# Side-chain replacements in a minibinder against a DUF126 protein

The target was a DUF126 domain-containing protein from Gemmatimonadetes.

Target sequence: MPCLQGRALIAGEIAAPAAVSRVGFNPFASFCDQFDGGIDTAVCGDPQNAELFGEPLTGRIVLAPFCVGSTSAGPCWERMAELGLAPAGLLLPGDVDPLTAGGLILADVWLDTPIVCVDRLGPELLDRVETGDELRVGRDGVVSW

Starting binder sequence: SVTVEVVSADEASEEEVEEIIEEVEEILEEVKEGEAEIVVVVVDEDGNAKVYTKEELKGKEVDIAGLISGNGSIVVAVKKANKKIWFFFN

Structure prediction before any mutation:
Amino acid sequence: MPCLQGRALIAGEIAAPAAVSRVGFNPFASFCDQFDGGIDTAVCGDPQNAELFGEPLTGRIVLAPFCVGSTSAGPCWERMAELGLAPAGLLLPGDVDPLTAGGLILADVWLDTPIVCVDRLGPELLDRVETGDELRVGRDGVVSW
Amino acid sequence: SVTVEVVSADEASEEEVEEIIEEVEEILEEVKEGEAEIVVVVVDEDGNAKVYTKEELKGKEVDIAGLISGNGSIVVAVKKANKKIWFFFN
Repeated sequence: MPCLQGRALIAGEIAAPAAVSRVGFNPFASFCDQFDGGIDTAVCGDPQNAELFGEPLTGRIVLAPFCVGSTSAGPCWERMAELGLAPAGLLLPGDVDPLTAGGLILADVWLDTPIVCVDRLGPELLDRVETGDELRVGRDGVVSW
Repeated sequence: SVTVEVVSADEASEEEVEEIIEEVEEILEEVKEGEAEIVVVVVDEDGNAKVYTKEELKGKEVDIAGLISGNGSIVVAVKKANKKIWFFFN
């Protein structure tokens, strides 16, 4: 079973289907249509993300090369966690950006609804994993598939 | 349910940044008095995150101005009544 060691920014143990974006993931564009809640599953609303547009995100593990967007992108993670609609996790080959880090940490600290985050995984996962593939993440930052 | 305000210093003038810092320092006094909750996240130039919670801030003089002038990014998140304020310094 192939595995990679990353840095566990937000530690947790999860197993879920991947939602893979090979372009930058924009949390505001992806989630903003769902900020009113009243739904069981958030789907990616970013029309510029050809791979994920219309794909379910709630409870999945998002794999992307990086996150993009304005300063409003950070609070989007916390808002989705508050609504119970967030992904289960976020996996990144490089360093997480500070806006995303802030939003994920706030979800962990204030809402007790962590979105597991492992970064510094390197580029291999984006070459090997497709949307729908099962990913496993350990608290130590080991990702397996 | 909760009103969220985002305040960014990313393209602010030096005078505007100083006003935002003064606002954050006033909030830190409210936190010491138990009237607000706070989390400070500092991401340094190497990508390492350091989190300062209410407990860590109450026992120390945290130099917010010094943190902001460093080589990194800072998120200051404040929760007060039904309001959340997000300050971002890059």

All structures and binding outcomes here were computed predictions, not measurements.

Design 1. For binding to the target, p.Lys79Phe/p.Lys84Ile was predicted to be strongly detrimental. In the starting binder, Lys79 lay against target Trp110, while Lys84 formed salt bridges with target Glu78 and Glu82. With both lysines made hydrophobic, the binder had no reliable modelled position. Losing positive charge near an acidic patch may have mattered, but neither replacement could be blamed alone. The starting binder remained the parent sequence.

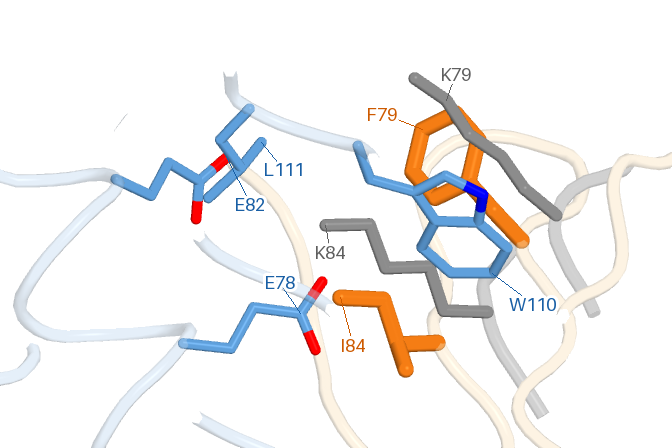
The p.Lys79Phe/p.Lys84Ile replacements, with old side chains in gray, new ones in orange, and target Glu78, Glu82, Trp110 and Leu111 in blue. Throughout, dashed lines are the polar contacts of just the one model drawn; some don't hold up in repeat predictions, and the text doesn't count them.

Design 2. The binder received p.Ala77Val/p.Trp86Lys, and the computed outcome was a steep decline in binding. Binder Trp86 had covered target Gly74, Pro75, Gly102, Gly103 and Leu106, and binder Ala77 had touched target Leu106 and Trp110. No trustworthy complex emerged. Glycines leave a helix surface open to a broad ring, so a thin, charged lysine was probably a poor substitute, although the valine may also have contributed.

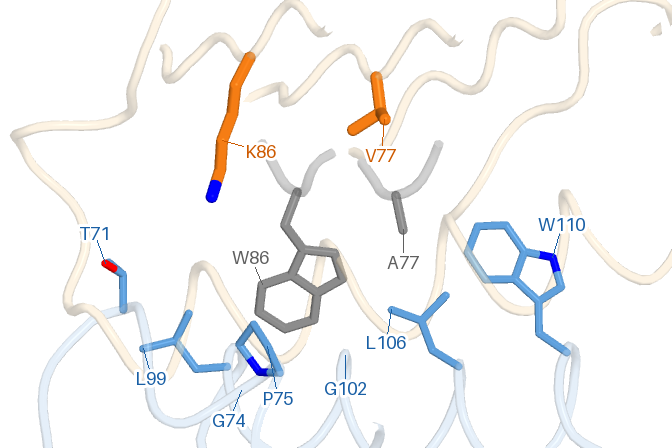
The p.Ala77Val/p.Trp86Lys variant overlaid on the parent's pose, near target Gly74, Pro75, Gly102, Leu106 and Trp110.

Design 3. With p.Val51Phe/p.Lys84Met, affinity was expected to stay about the same. Binder Phe51 kept the valine's contact with target Ile105 and also reached Val109. Binder Met84 gave up the salt bridges to target Glu78 and Glu82 and settled against Trp110. Those bridges therefore seemed dispensable, or else the new packing offset their loss. Neither replacement was carried forward.

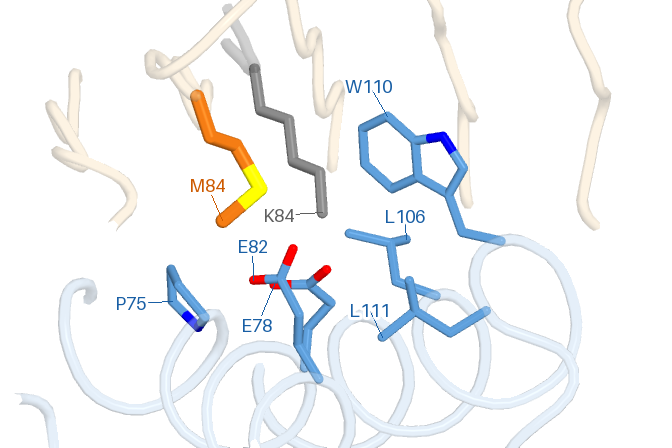
The p.Lys84Met replacement beside target Glu78, Glu82, Leu106 and Trp110.

Design 4. For predicted binding, p.Lys84Gly/p.Phe88Met was very harmful. Binder Phe88 had rested on target Thr71 and Leu99, from the same strand as Lys84, and the variant could not be placed with confidence. Glycine tends to destabilize a strand and methionine lacks the flat face of phenylalanine, so either could have been responsible.

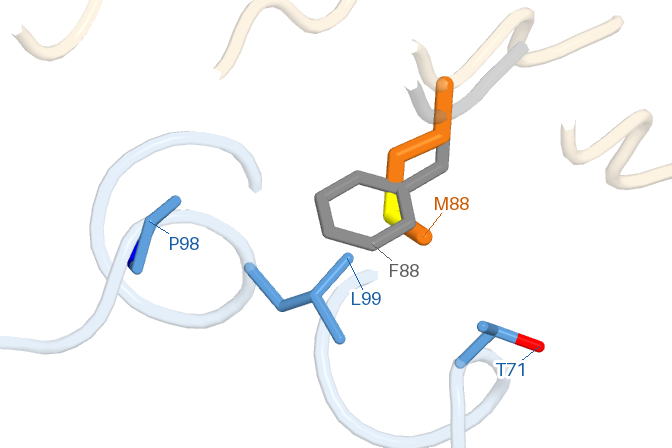
The p.Phe88Met replacement with target Thr71, Pro98 and Leu99.

Design 5. The change was p.Val41Ala/p.Lys84Asn, and modelled binding declined. Binder Val41 had touched target Ile105, and binder Lys84 had paired with the target's glutamates. The new binding mode was uncertain. Since design 3 had tolerated losing that lysine, reduced hydrophobic bulk at binder position 41 was a reasonable suspect, though asparagine is also a weak strand former.

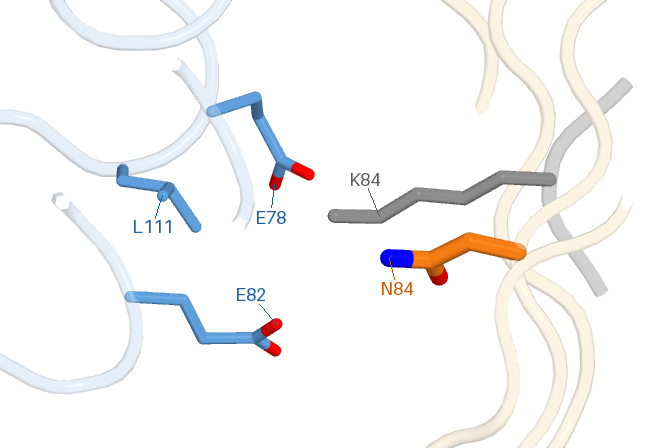
The p.Lys84Asn replacement near target Glu78, Glu82 and Leu111.

Design 6. With p.Val78Gln/p.Phe88Arg, affinity was predicted to decrease sharply. Binder Val78 had only grazed target Trp110, whereas binder Phe88 had sat against target Thr71 and Leu99. The variant found no convincing placement. A charged arginine likely suited the target's leucine poorly, and the glutamine could have disturbed the binder's own sheet.

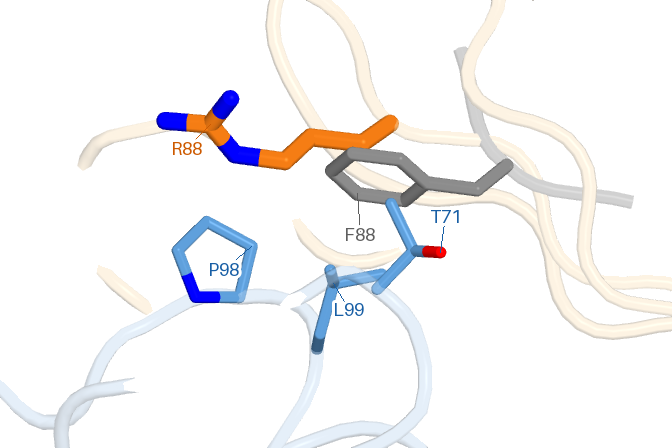
The p.Phe88Arg replacement beside target Thr71, Pro98 and Leu99.

Design 7. For binding to the target, p.Glu37Tyr/p.Val39Ile was computed to be highly detrimental. Binder Val39 had nestled against target Leu106 and Trp110, with binder Glu37 at the fringe of that tryptophan. Both replacements added bulk and may have crowded the site, but there was no dependable complex in which to check this.

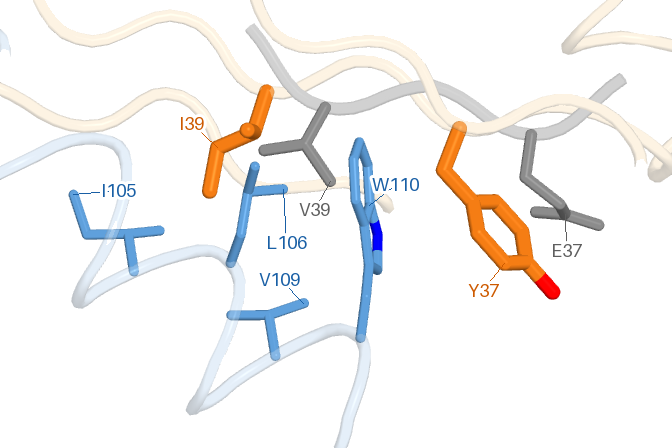
The p.Glu37Tyr/p.Val39Ile replacements with target Ile105, Leu106, Val109 and Trp110.

Design 8. The binder was given p.Glu37Tyr/p.Val41Leu, and the predicted result was a large decline in binding. Binder Val41's contact with target Ile105 could not be followed into the poorly defined complex. Leucine is hydrophobic but lacks the beta branching that suits valine to a strand. Tyr37, shared with design 7, was an equally plausible cause.

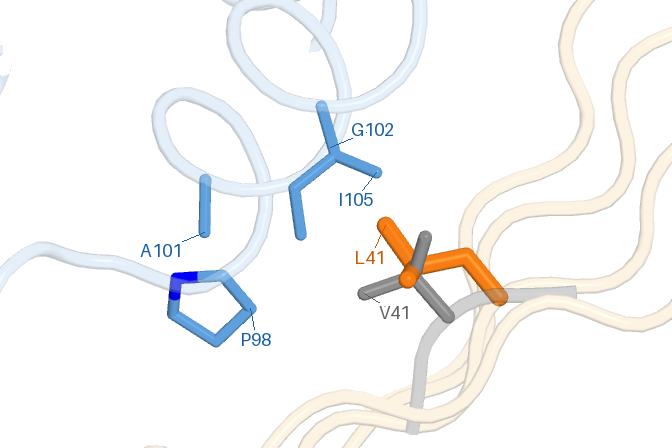
The p.Val41Leu replacement near target Pro98, Ala101, Gly102 and Ile105.

Design 9. With p.Val41Ser/p.Lys79Phe, affinity was expected to fall a long way. Serine put a small polar group where binder Val41 had met target Ile105, and phenylalanine replaced the flexible lysine that had lain along target Trp110. The binder's position became uncertain. Phe79 had also appeared in design 1, which cast suspicion on it without isolating its effect.

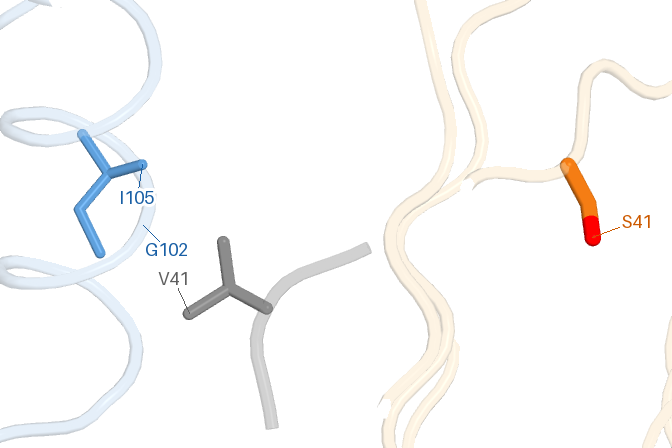
The p.Val41Ser replacement superimposed on the parent's pose, with target Gly102 and Ile105.

Design 10. For modelled binding, p.Lys79Ala/p.Lys84Ala was severely detrimental. The lysines had reached target Trp110, Glu78 and Glu82, and with alanines no credible arrangement was found. Both large and small nonpolar replacements had now fared badly at this pair, suggesting that the trouble lay in losing something the lysines supplied. In light of design 3, binder Lys79 looked the more important.

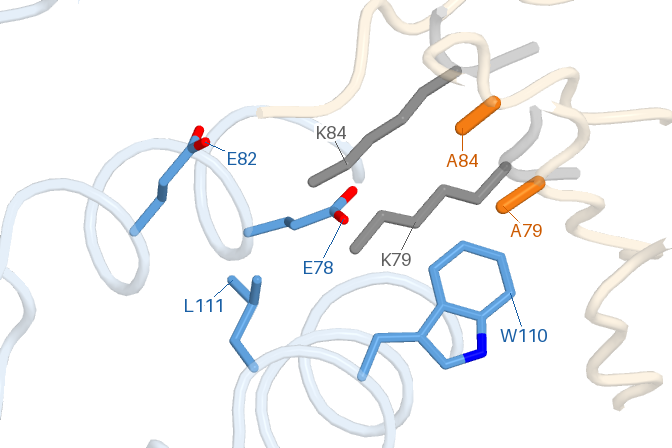
The p.Lys79Ala/p.Lys84Ala replacements beside target Glu78, Glu82, Trp110 and Leu111.

Design 11. The change was p.Ala77Gln/p.Lys84Asp, and the computed outcome was a large improvement in binding. Binder Gln77 retained alanine's packing against target Leu106 and Trp110 while adding hydrogen bonds to Glu78 and Trp110. Binder Asp84 put a like charge near target Glu78, normally a penalty, but binder Lys79 now formed a salt bridge with that glutamate. Elsewhere, binder Val41 gained target Leu106, while binder Val51 and Trp86 lost target Ile105 and Gly102, respectively. The new polar network plausibly outweighed the repulsion, although the credit could not be divided between the replacements. This design became the parent sequence.

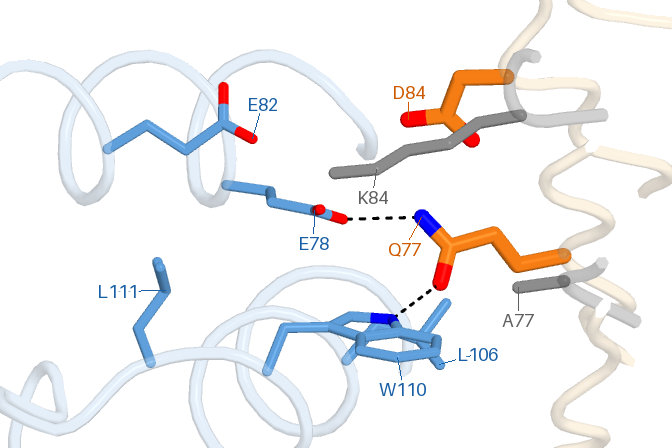
The p.Ala77Gln/p.Lys84Asp replacements with target Glu78, Glu82, Leu106 and Trp110.

Design 12. With p.Val6Leu/p.Asp46Gln, affinity was predicted to decrease. In the parent sequence, Val6 touched target Thr71 and Pro75, whereas the longer leucine met target Ser72 instead. Binder Gln46 kept the backbone hydrogen bond to target Arg120 and added one to Arg7. The shifted packing, or the loss of negative charge near those arginines, may have cost more than the added bond returned.

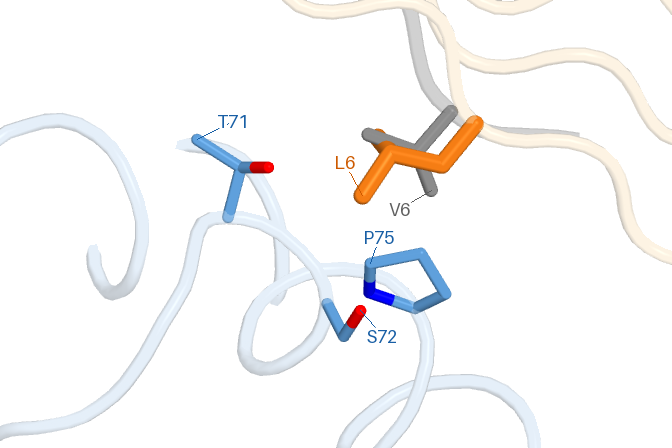
The p.Val6Leu replacement near target Thr71, Ser72 and Pro75.

Design 13. For binding to the target, p.Gly47Asp/p.Asn90Leu was predicted to be very damaging. Binder Gly47 had made a backbone hydrogen bond to target Arg7, and binder Asn90 had scarcely reached target Pro98. No well-defined complex resulted. Glycine may have allowed a backbone shape or close approach that aspartate hindered, but the contacts did not explain so large a loss.

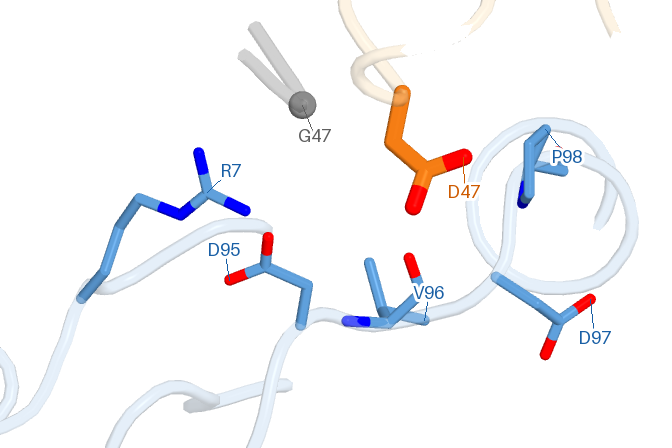
The p.Gly47Asp replacement overlaid on the parent's pose, with target Arg7, Asp95, Asp97 and Pro98.

Design 14. The binder received p.Gln77Val/p.Trp86Lys, and modelled binding dropped steeply. Valine could not reproduce binder Gln77's hydrogen bonds to target Glu78 and Trp110. Lysine removed the ring that had spanned target Gly74, Pro75, Glu78, Gly103 and Leu106. As in design 2, this pair of residues left the binder without a reliable placement, and both losses probably mattered.

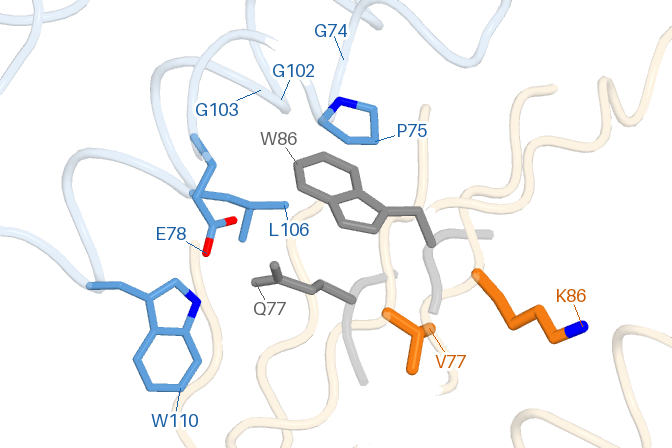
The p.Gln77Val/p.Trp86Lys variant laid onto the parent's pose, near target Pro75, Glu78, Leu106 and Trp110.

Design 15. With p.Val43Met/p.Gly47Asp, affinity was expected to go down. Binder Met43 touched target Pro98, as valine had. Binder Asp47 exchanged glycine's backbone hydrogen bond for salt bridges to target Arg7 and Arg120, but also came close to the negative Asp95. Farther away, binder Val6 lost target Pro75 and binder Phe88 lost target Thr71. Repulsion and lost packing apparently outweighed the new bridges.

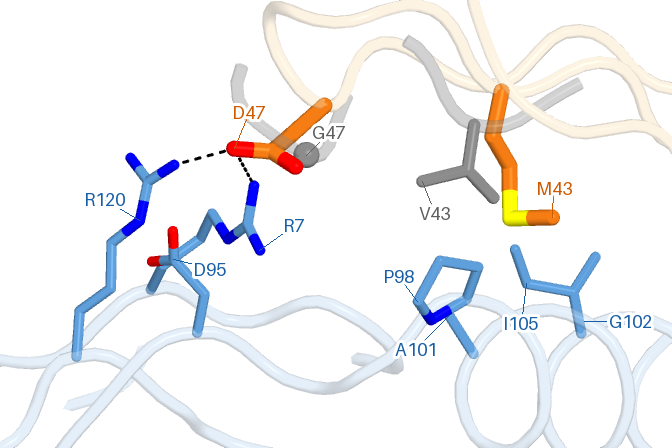
The p.Val43Met/p.Gly47Asp replacements with target Arg7, Asp95, Pro98 and Arg120.

Design 16. For computed binding, p.Asn48Gln/p.Phe88Gln was strongly detrimental. Binder Asn48 had only brushed target Arg7 in this parent sequence, and its replacement was conservative. Although the variant could not be positioned reliably, the likelier cause was putting a polar amide where binder Phe88 had covered target Thr71 and Leu99.

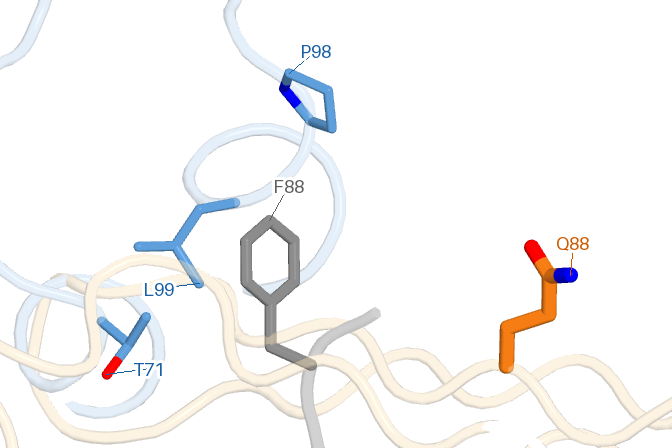
The p.Phe88Gln replacement superimposed on the parent's pose, beside target Thr71, Pro98 and Leu99.

Design 17. The change was p.Val43Ile/p.Ser73Phe, and the predicted outcome was an improvement in binding. Both positions kept their contact with target Pro98, while binder Ile43 extended to target Ala101 and binder Phe73 to target Leu99. Binder Val75 also gained target Leu106. Fuller coverage of this hydrophobic helix seemingly made up for binder Val6 leaving target Thr71 and Pro75, and binder Ser8 leaving that threonine. Both replacements entered the parent sequence.

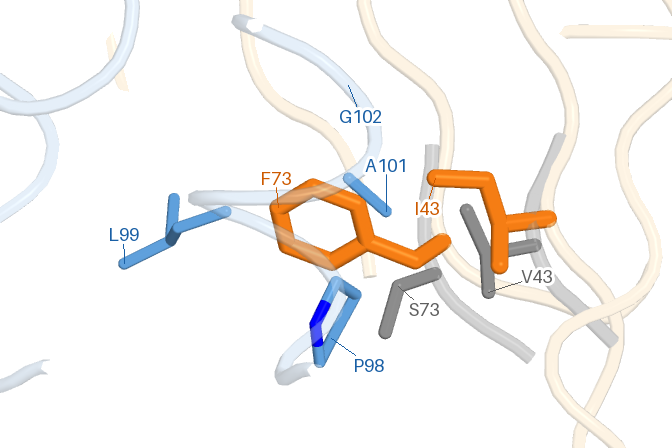
The p.Val43Ile/p.Ser73Phe replacements near target Pro98, Leu99, Ala101 and Gly102.

Design 18. With p.Lys79Trp/p.Phe88Leu, affinity was predicted to decrease greatly. Binder Lys79 had both paired with target Glu78 and lain against Trp110, and tryptophan could not supply the charge. Leucine offered target Thr71 and Leu99 less surface than binder Phe88 had. The complex was too uncertain to show which loss mattered more.

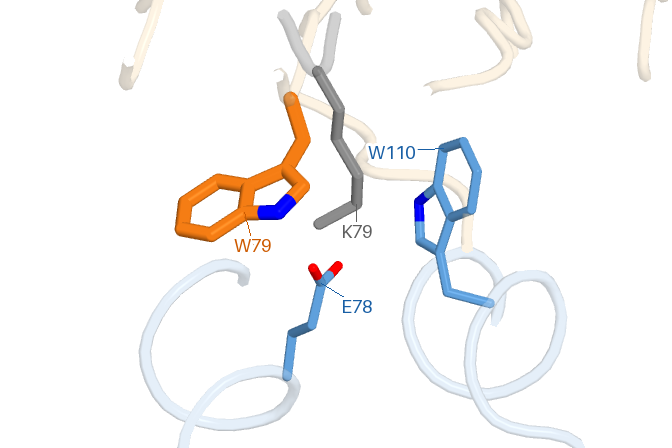
The p.Lys79Trp replacement overlaid on the parent's pose, with target Glu78 and Trp110.

Design 19. For binding to the target, p.Val41Tyr/p.Gly47Gln was modelled as highly detrimental. Binder Val41 had fitted against target Ile105 and Leu106, while binder Gly47 had made only glancing contact with target Arg7 and Leu9. No convincing binding mode remained. Tyrosine may have been too large for the space against the helix, and losing glycine's flexibility could have added to the cost.

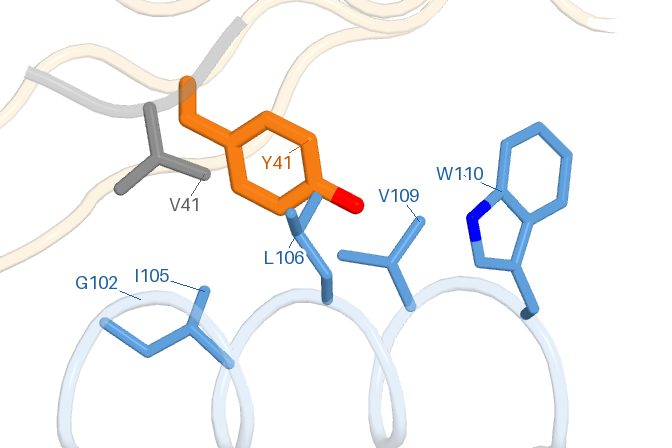
The p.Val41Tyr replacement laid onto the parent's pose, near target Gly102, Ile105, Leu106 and Val109.

The best overall was design 17, which carried p.Val43Ile/p.Ser73Phe/p.Ala77Gln/p.Lys84Asp. Its interface was modelled with confidence, and its predicted binding was far better than that of the starting binder.

Final binder sequence: SVTVEVVSADEASEEEVEEIIEEVEEILEEVKEGEAEIVVVVIDEDGNAKVYTKEELKGKEVDIAGLISGNGFIVVQVKKANKDIWFFFN

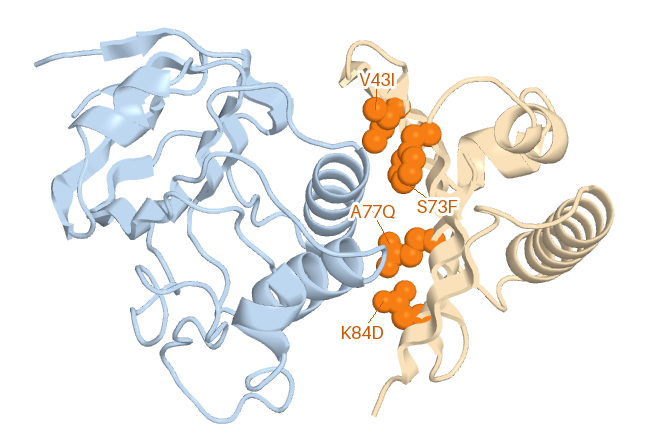
The whole final complex, with the target in pale blue, the binder in pale orange, and side chains that differ from the start as orange spheres.

The predictions favored a binder sheet that covered the target's hydrophobic helical surface from Pro98 to Trp110. Compact valines at binder positions 39, 41 and 75 met target Ile105, Leu106, Val109 and Trp110, while the larger binder pair Ile43 and Phe73 suited target Pro98, Leu99 and Ala101. Aromatic rings were favored at binder Trp86, over the target's glycine-rich patch, and at binder Phe88, against target Thr71 and Leu99.

Around target Glu78 and Trp110, the predictions favored side chains that combined packing with a polar tip: glutamine at binder position 77 for hydrogen bonds, and lysine at 79 for a salt bridge. Binder position 84 did not need a positive charge, since aspartate was accepted alongside Gln77. Binder Asp46 supplied backbone hydrogen bonds to target Arg7 and Arg120.

The predictions disfavored every design that replaced binder Val41, Gly47, Lys79, Trp86 or Phe88, or that put tyrosine at position 37. Because replacements always came in pairs, these preferences were inferences, best supported at Val41, Lys79 and Phe88, where several different side chains each accompanied weaker predicted binding.